# Residue replacements in a nanobody designed against Cas2

The target was the CRISPR-associated endonuclease Cas2 from Micromonosporaceae.

Target sequence: MNRPVLVVYDIVNDRRRAEVRARLGPIADRFQYSGWLVPPEVNLTAARVVADLAAVAGPADRIHGHAPCPDCARRARWLPARQPHRLTRQPGWTAH

Starting nanobody, numbered sequentially along its chain: QVQLQESGGGLVQAGGSLRLSCAASGSTSSIKNMGWYRQAPGKEREFVAGIDDDGNTVYADSVKGRFTISRDNDTVYLQMNSLKPEDTAVYYCAARPARRSGFTFAPIYWGQGTQVTVSS

Predicted complex (target, then binder):
């Protein structure tokens, strides 16, 4: 069974972030600035997605991929579009 | 709603070329990416190529260097060169609109498919 792949990352360099967007945009949904969901129809593994992105990553970058099972994906929860204004930046988080 | 209208399939000799087209209509401003998938008899549907609204492209390994996806407004094309019998499949155009909420995918709109047959 094909699974979605959740991709999240912490990349500070603008050019490397743009390269990640170029590789994910044609196939995935962007749900946050540094978060993407690759749909199961693309039929990629988390390992393959992370390996492909590693080609453009720098030594300080962090990239995580997870392929939740159908039950786990169905149980996912998220905060609706209520966003408090951020008064300080978290390490590795970039506003766009 | 988005409607997809495909054309360009057919029968071709190995080594030949075909160009598939897919015209999108309806609420097309909501589309974030479009692409091509294919399904051979007895196999699962597989991704072939994708393109986003910035013109970035991604290809399946099996078609890199032979296939080119392109977009002109709301029409996407798949130029298929150096065709092999293994490329024989029904090719489907797909479009994905902007995500509406959290971890749920926006529905994928599919074309009806166009047959590509590559004879040896």
């Amino acid at each position: 069974m094909n699974r979605p792949v959740l991709v999240v990352y912490d990349i500070v360099n603008d050019r490397r972030r743009a390269e990640v967007r170029a590789r994910l945009g044609p196939i995935a949904d962007r749900f946050q600035y540094s978060g993407w969901l690759v749909p199961p129809e693309v039929n990629l593994t988390a390992a393959r997605v992370v390996a492909d992105l590693a080609a453009v990553a720098g030594p300080a970058d962090r990239i995580h991929g997870h392929a939740p099972c159908p039950d786990c994906a169905r149980r996912a929860r998220w905060l609706p579009a209520r966003q408090p204004h951020r008064l300080t930046r978290q390490p590795g988080w970039t506003a766009h | 709603q988005v409607q997809l209208q495909e054309s360009g399939g057919g029968l071709v000799q190995a080594g030949g070329s075909l160009r598939l087209s897919c015209a999108a209509s309806g609420s097309t401003s909501s589309i974030k990416n479009m692409g091509w998938y294919r399904q051979a008899p007895g196999k699962e549907r597989e991704f072939v190529a994708g393109i986003d609204d910035d013109g970035n492209t991604v290809y399946a390994d099996s078609v890199k260097g032979r296939f080119t996806i392109s977009r002109d407004n709301d029409t996407v094309y798949l130029q298929m060169n150096s065709l092999k019998p293994e490329d024989t499949a029904v090719y489907y155009c797909a479009a994905r609109p902007a995500r509406r909420s959290g971890f749920t995918f926006a529905p994928i709109y599919w074309g009806q498919g166009t047959q590509v047959t590559v004879s040896s």

All structures and binding effects described here were predicted by computation, and none was measured.

## 1. D52Q

Binder D52, in CDR2, lay against target loop residues G25 and P26. D52Q, applied to the starting design, yielded a far looser predicted binder. The variant could not be placed reliably on the target. Glutamine is longer than aspartate and uncharged, and either difference may have upset a close fit against the loop. The starting design remained the parent.

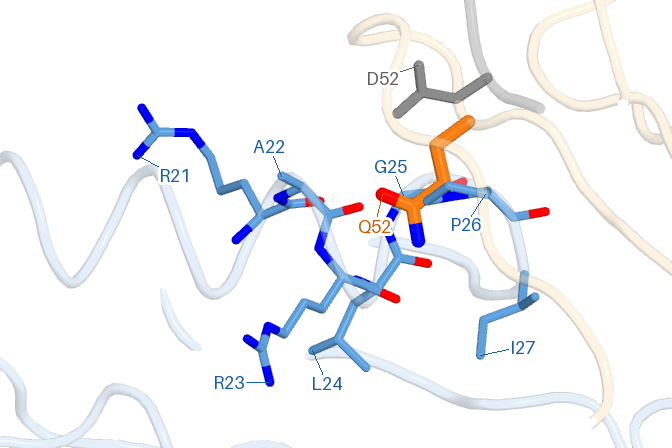
D52Q overlaid on the parent's pose, with the old side chain in gray, the new one in orange and target residues, including G25 and P26, in blue. In every panel, a dashed line is a polar contact in that particular model; only those that persist from model to model count as bonds in the text.

## 2. D52P

D52P put proline in place of the same aspartate beside target G25 and P26. With this replacement, the binder was predicted to bind much more loosely than the parent, which was retained. No dependable complex emerged. Proline removes both the carboxylate and the backbone NH, and its ring may have distorted CDR2.

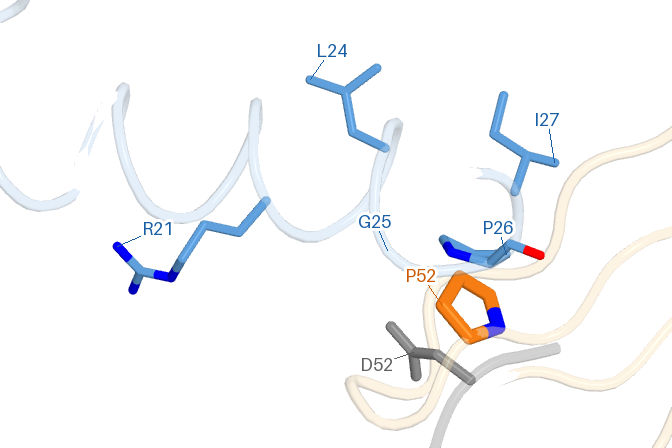
D52P overlaid on the parent's pose, near target G25, P26 and I27.

## 3. N56V and F105V

N56V altered a CDR2 residue that touched target A22 and P26, while F105V altered a CDR3 residue resting on target P4, L37, P39 and P40. The variant showed greatly reduced predicted binding and was dropped. Its binding geometry was uncertain. Valine is nonpolar and branches close to the backbone, which could have suited either site poorly, but the effects could not be separated.

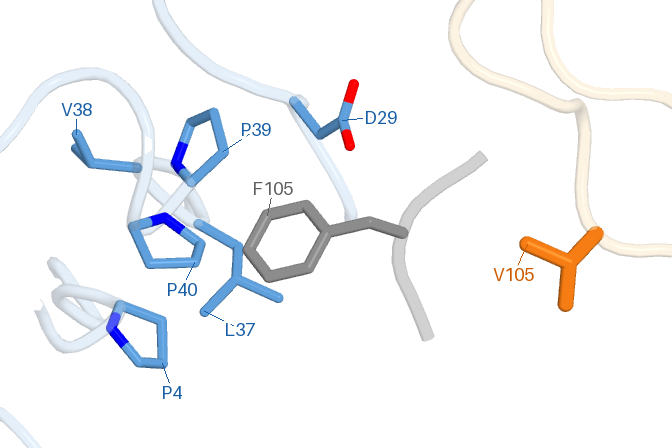
F105V overlaid on the parent's pose, near target P4, L37, P39 and P40.

## 4. V58I and F103L

V58I enlarged a CDR2 residue contacting target R23, P26 and I27, and F103L removed a CDR3 ring lying among target L6, F31, A76 and W78. Computationally, this binder bound unfavorably compared with the parent, which was kept. I58 preserved the valine's contacts, whereas L103 reached only target F31 and L37. Poorer coverage of that hydrophobic patch was a plausible cause, although neither replacement was tested alone.

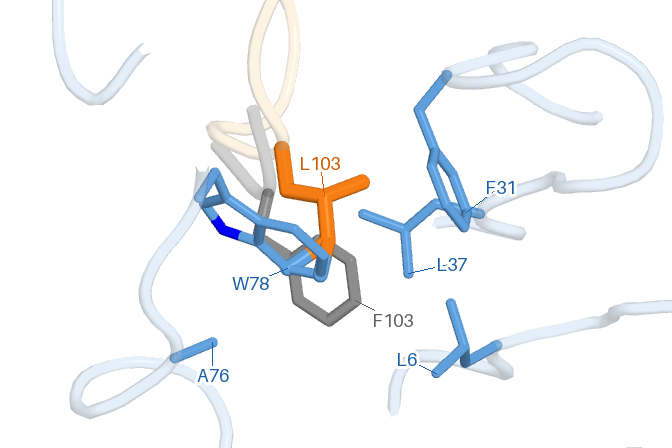
F103L with target L6, F31, L37, A76 and W78.

## 5. N56K

Binder N56 sat against target A22 and P26, where a helix gives way to a loop. N56K yielded a much looser binder in the prediction and was not kept. The model gave no trustworthy contacts. A long, positively charged lysine may have been hard to accommodate in place of a compact neutral amide, particularly with target R23 in the same helix.

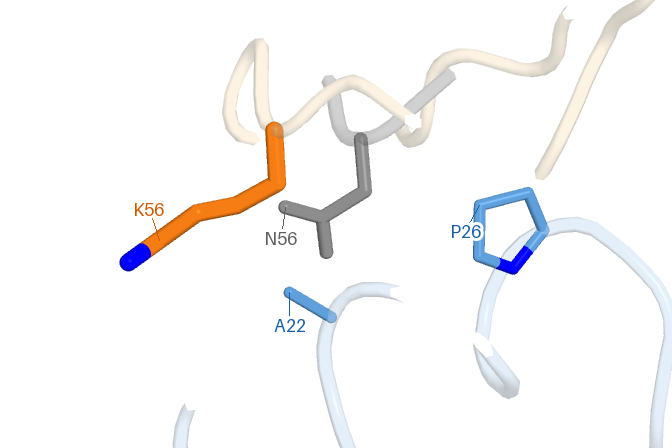
N56K with target A22 and P26.

## 6. G102S

G102S added a small polar side chain to a CDR3 glycine that only grazed target F31 and W78. With serine in place, the binder was expected to bind about as before, and the parent was unchanged. S102 rested on target W78, but binder N33 lost its hydrogen bond to the backbone of target A28. The gain and loss may have offset each other.

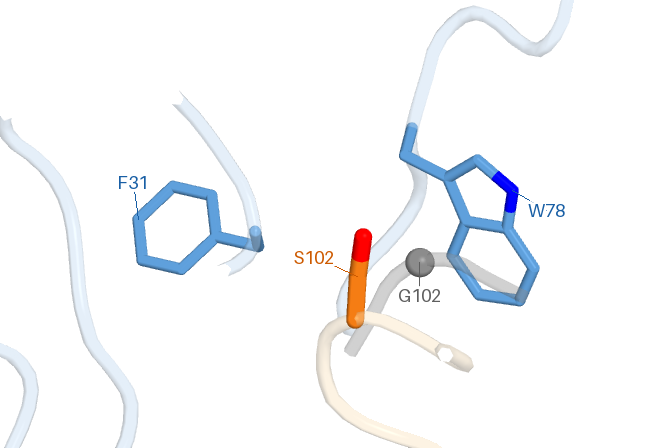
G102S with target F31 and W78.

## 7. G102I

G102I placed a larger, hydrophobic residue at the same glycine on the edge of target F31 and W78. The variant showed essentially unchanged predicted binding and was not carried forward. I102 merely brushed target W78, while binder F103, T104 and F105 lost contact with target F31, W78 and P40, respectively. The added bulk seemed to be tolerated without supplying useful packing.

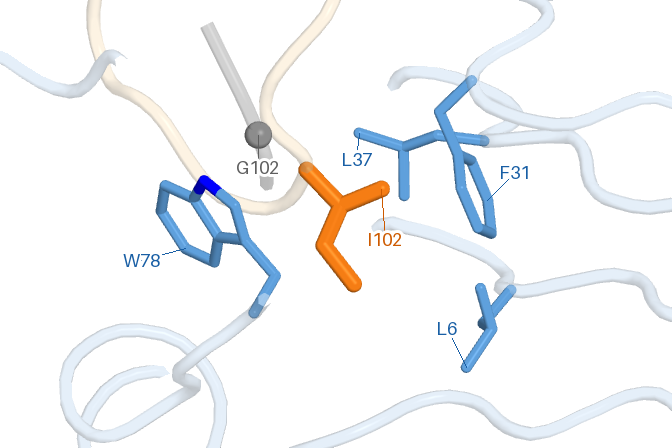
G102I with target L6, F31, L37 and W78.

## 8. N56S

N56S shortened the binder side chain that met target A22 and P26. In the calculation, this binder compared unfavorably with the parent and was set aside. S56 touched only target A22. Binder N33 lost its hydrogen bond to the target A28 backbone, and binder F103 exchanged target A76 for L37. Serine stayed neutral and polar but was perhaps too short to support the target loop at P26.

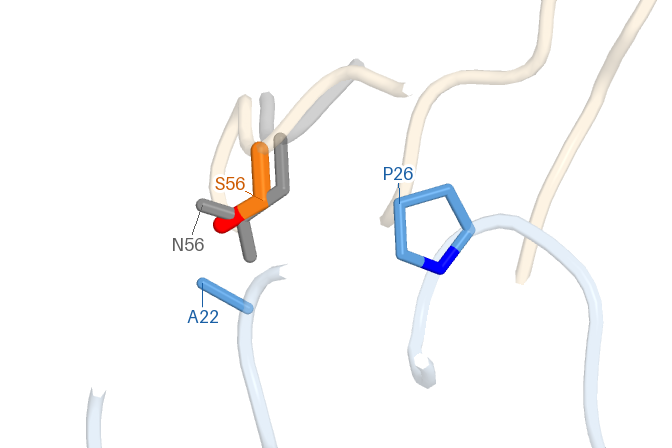
N56S with target A22 and P26.

## 9. N33D and D52Q

Binder N33, in CDR1, hydrogen-bonded to the backbone of target G25 and A28 and touched P26, while binder D52 lay against target G25 and P26. N33D and D52Q together yielded a far looser predicted binder, and neither was kept. No reliable arrangement was found. Aspartate cannot donate hydrogen bonds as asparagine does, but D52Q alone had already caused a large loss, so the effect of N33D remained unknown.

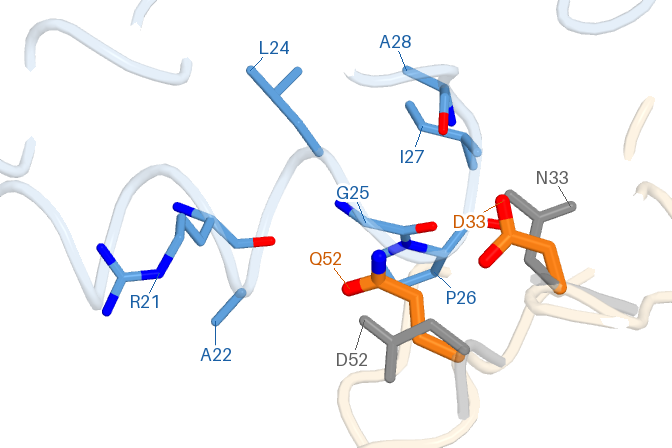
N33D and D52Q overlaid on the parent's pose, near target G25, P26 and A28.

## 10. I51P

I51P replaced a CDR2 residue that made only marginal contact with target P26. Once proline was introduced, the binder was predicted to bind far more loosely, and the parent stood. The complex could not be modelled with confidence. Because the original contact was so slight, disruption of the binder's own structure next to D52 seemed the likelier explanation.

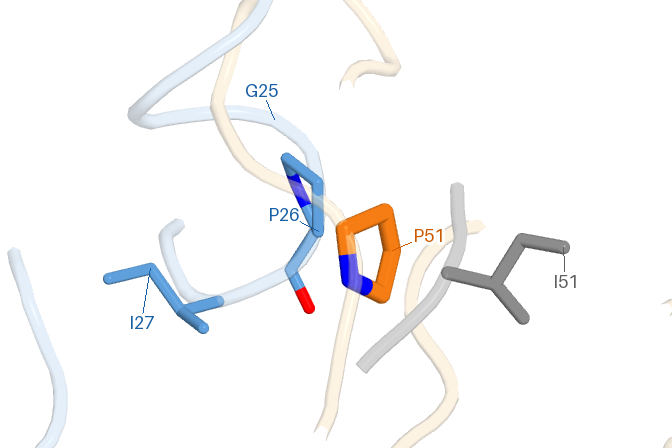
I51P overlaid on the parent's pose, near target G25, P26 and I27.

## 11. R96I

Binder R96, in CDR3, formed a salt bridge with target D29, hydrogen-bonded to the target A28 backbone and leaned on target P39. The R96I variant showed reduced predicted binding and was discarded. I96 kept only the P39 contact, and binder R99 and T104 lost touch with target D29 and W78, respectively. Hydrophobic packing apparently could not make up for the arginine's charge and hydrogen bonding.

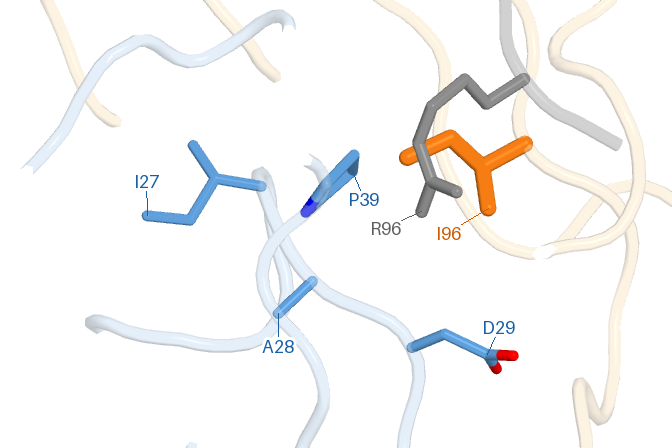
R96I with target A28, D29 and P39.

## 12. N56I and F105L

N56I changed the binder residue beside target A22 and P26, and F105L changed the one covering target P4, L37, P39 and P40. Computationally, the binder carrying both bound much less favorably than the parent, which was retained. Its contacts could not be assigned reliably. As in design 3, a branched hydrophobic residue at position 56 accompanied a smaller one at 105, so this result alone implicated neither in particular.

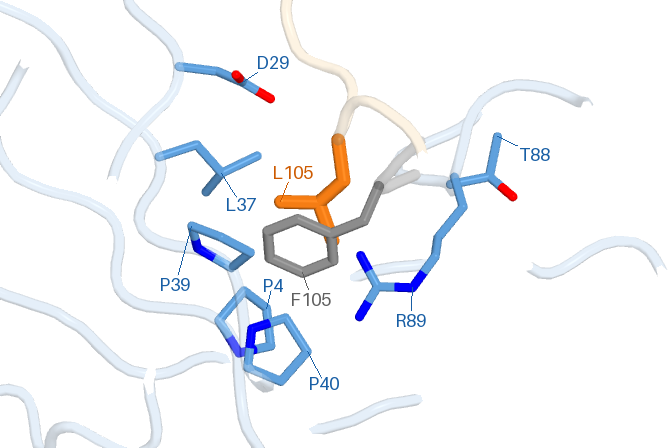
F105L with target P4, L37, P39 and P40.

## 13. N56E

N56E brought a negative charge to the binder position facing target A22 and P26. Applied to the parent, it yielded a far looser modelled binder and was not adopted. No credible binding mode was obtained. Since lysine had also fared badly, the sign of the charge was unlikely to be the explanation. Extra length, or the cost of burying any charge, fitted both results.

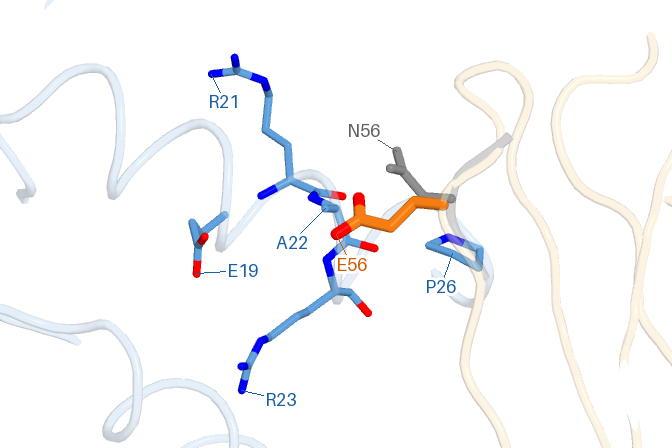
N56E overlaid on the parent's pose, near target A22, R23 and P26.

## 14. D52N and G102F

D52N neutralized the aspartate against target G25 and P26, while G102F added a ring where glycine had skimmed target F31 and W78. With both replacements, the binder was expected to bind much more loosely, and the parent was kept. Its position on the target was poorly defined. Earlier designs hinted that position 52 was the more sensitive, but crowding by the large phenylalanine could not be excluded.

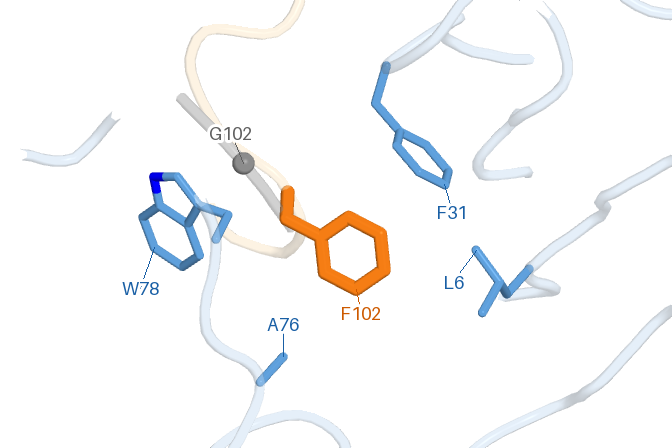
G102F with target L6, F31, A76 and W78.

## 15. V58I and R99N

V58I, at the contact with target R23, P26 and I27, was paired with R99N, which shortened a CDR3 residue lying on target D29 and F31. The variant showed roughly unchanged predicted binding and did not displace the parent. I58 retained target P26 and I27 but lost R23, and N99 made no persistent contact. Unless the replacements compensated for each other, the contacts of binder R99 contributed little.

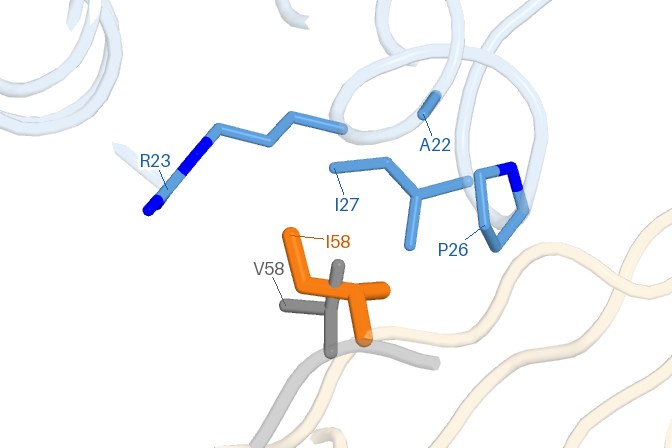
V58I with target A22, R23, P26 and I27.

## 16. G102P and I108F

G102P replaced the glycine at the fringe of target F31 and W78, and I108F replaced a CDR3 residue touching target E41. Computationally, this binder bound favorably compared with the parent, and it became the new parent. P102 settled against target W78, and F108 contacted target P39 as well as E41, although binder F103 and T104 lost target F31 and W78, respectively. Proline may have stiffened CDR3, and both new contacts paired a proline with an aromatic ring, an often favorable combination. The gain could not be assigned to either replacement alone.

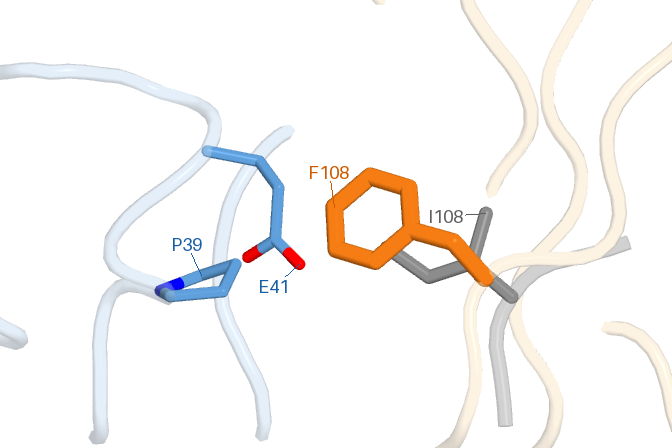
I108F with target P39 and E41.

## 17. F103M and F108I

In the new parent, binder F103 contacted target L6, L37 and A76, and binder F108 contacted target P39 and E41. F103M with the reversion F108I yielded a far looser predicted binder, so both phenylalanines were retained. M103 touched only target W78, and I108 only target E41. Binder P102 also lost target W78, and binder F105 lost target P39 and P40. Removing both rings probably unsettled CDR3 broadly, though their separate shares were unresolved.

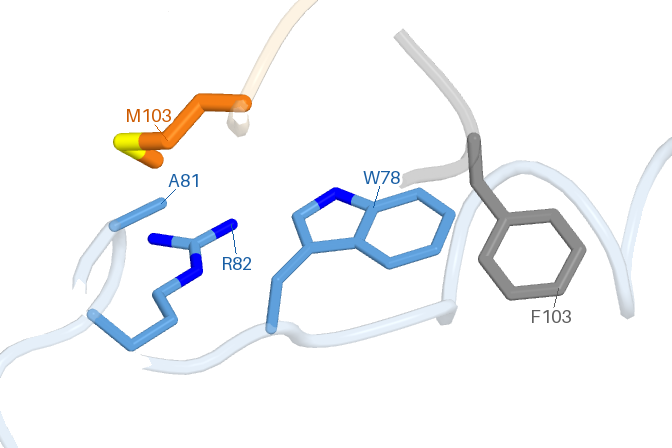
F103M with target W78, A81 and R82, with the parent overlaid on the variant's pose.

## 18. F105L

F105L, made alone in the parent carrying P102 and F108, replaced the ring that lay on target P4, L37, P39 and P40. With leucine in place, the binder was predicted to bind more tightly, and the replacement was kept. L105 retained target L37, P39 and P40 but lost P4, and binder R99 no longer touched target D29. These contacts did not explain the gain. The result suggested that N56I had caused the loss in design 12, although the parents differed.

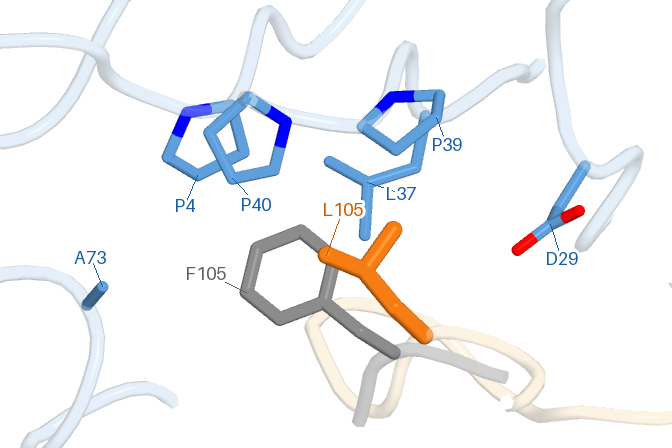
F105L with target P4, D29, L37, P39 and P40.

## Final design and target preferences

Design 18, carrying G102P, F105L and I108F, was the best overall. Its predicted binding was far better than that of the starting design, and its interface was modelled with moderate confidence.

Final sequence: QVQLQESGGGLVQAGGSLRLSCAASGSTSSIKNMGWYRQAPGKEREFVAGIDDDGNTVYADSVKGRFTISRDNDTVYLQMNSLKPEDTAVYYCAARPARRSPFTLAPFYWGQGTQVTVSS

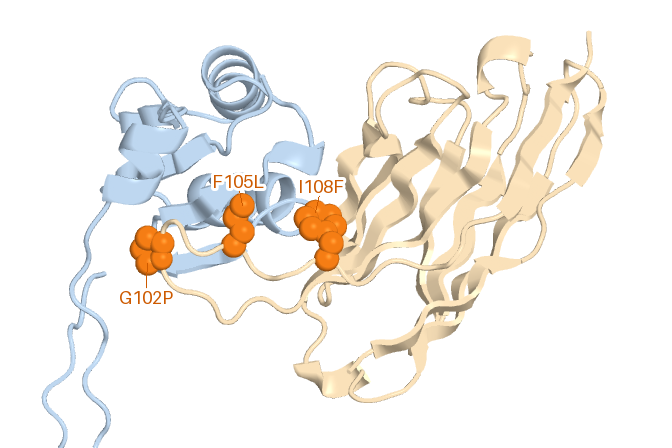
The whole final complex, with the target in pale blue, the binder in pale orange and the side chains that differ from the start as orange spheres.

Around target G25 to A28, the predictions favored keeping the binder's compact polar residues: N33, which hydrogen-bonded to the target backbone, D52 and N56. Every design that changed position 52 or 56 lost predicted binding. Longer side chains there, and proline at 51 or 52, were the clearest things to avoid, and even the smaller serine at 56 was unfavorable. Arginine was preferred to isoleucine at binder position 96, opposite target D29. Binder V58 rested on target R23, P26 and I27. The framework contacts, including binder F47 on target I27 and V42 and the salt bridge from binder D61 to target R48, persisted but were never varied.

On the target's hydrophobic surfaces, the predictions favored nonpolar CDR3 residues of particular shapes. These were phenylalanine at 103 against target L6, L37, A76 and W78, leucine at 105 against target L37, P39 and P40, and the combination of proline at 102 and phenylalanine at 108 against target W78 and P39, respectively. Designs lacking the ring at 103 fared worse, though each carried another replacement. Bulk alone was a poor guide, since isoleucine at 102 gained nothing and the smaller leucine improved on phenylalanine at 105. Overall, the predictions favored preserving the polar contacts of CDR1 and CDR2 while refining the hydrophobic fit of CDR3.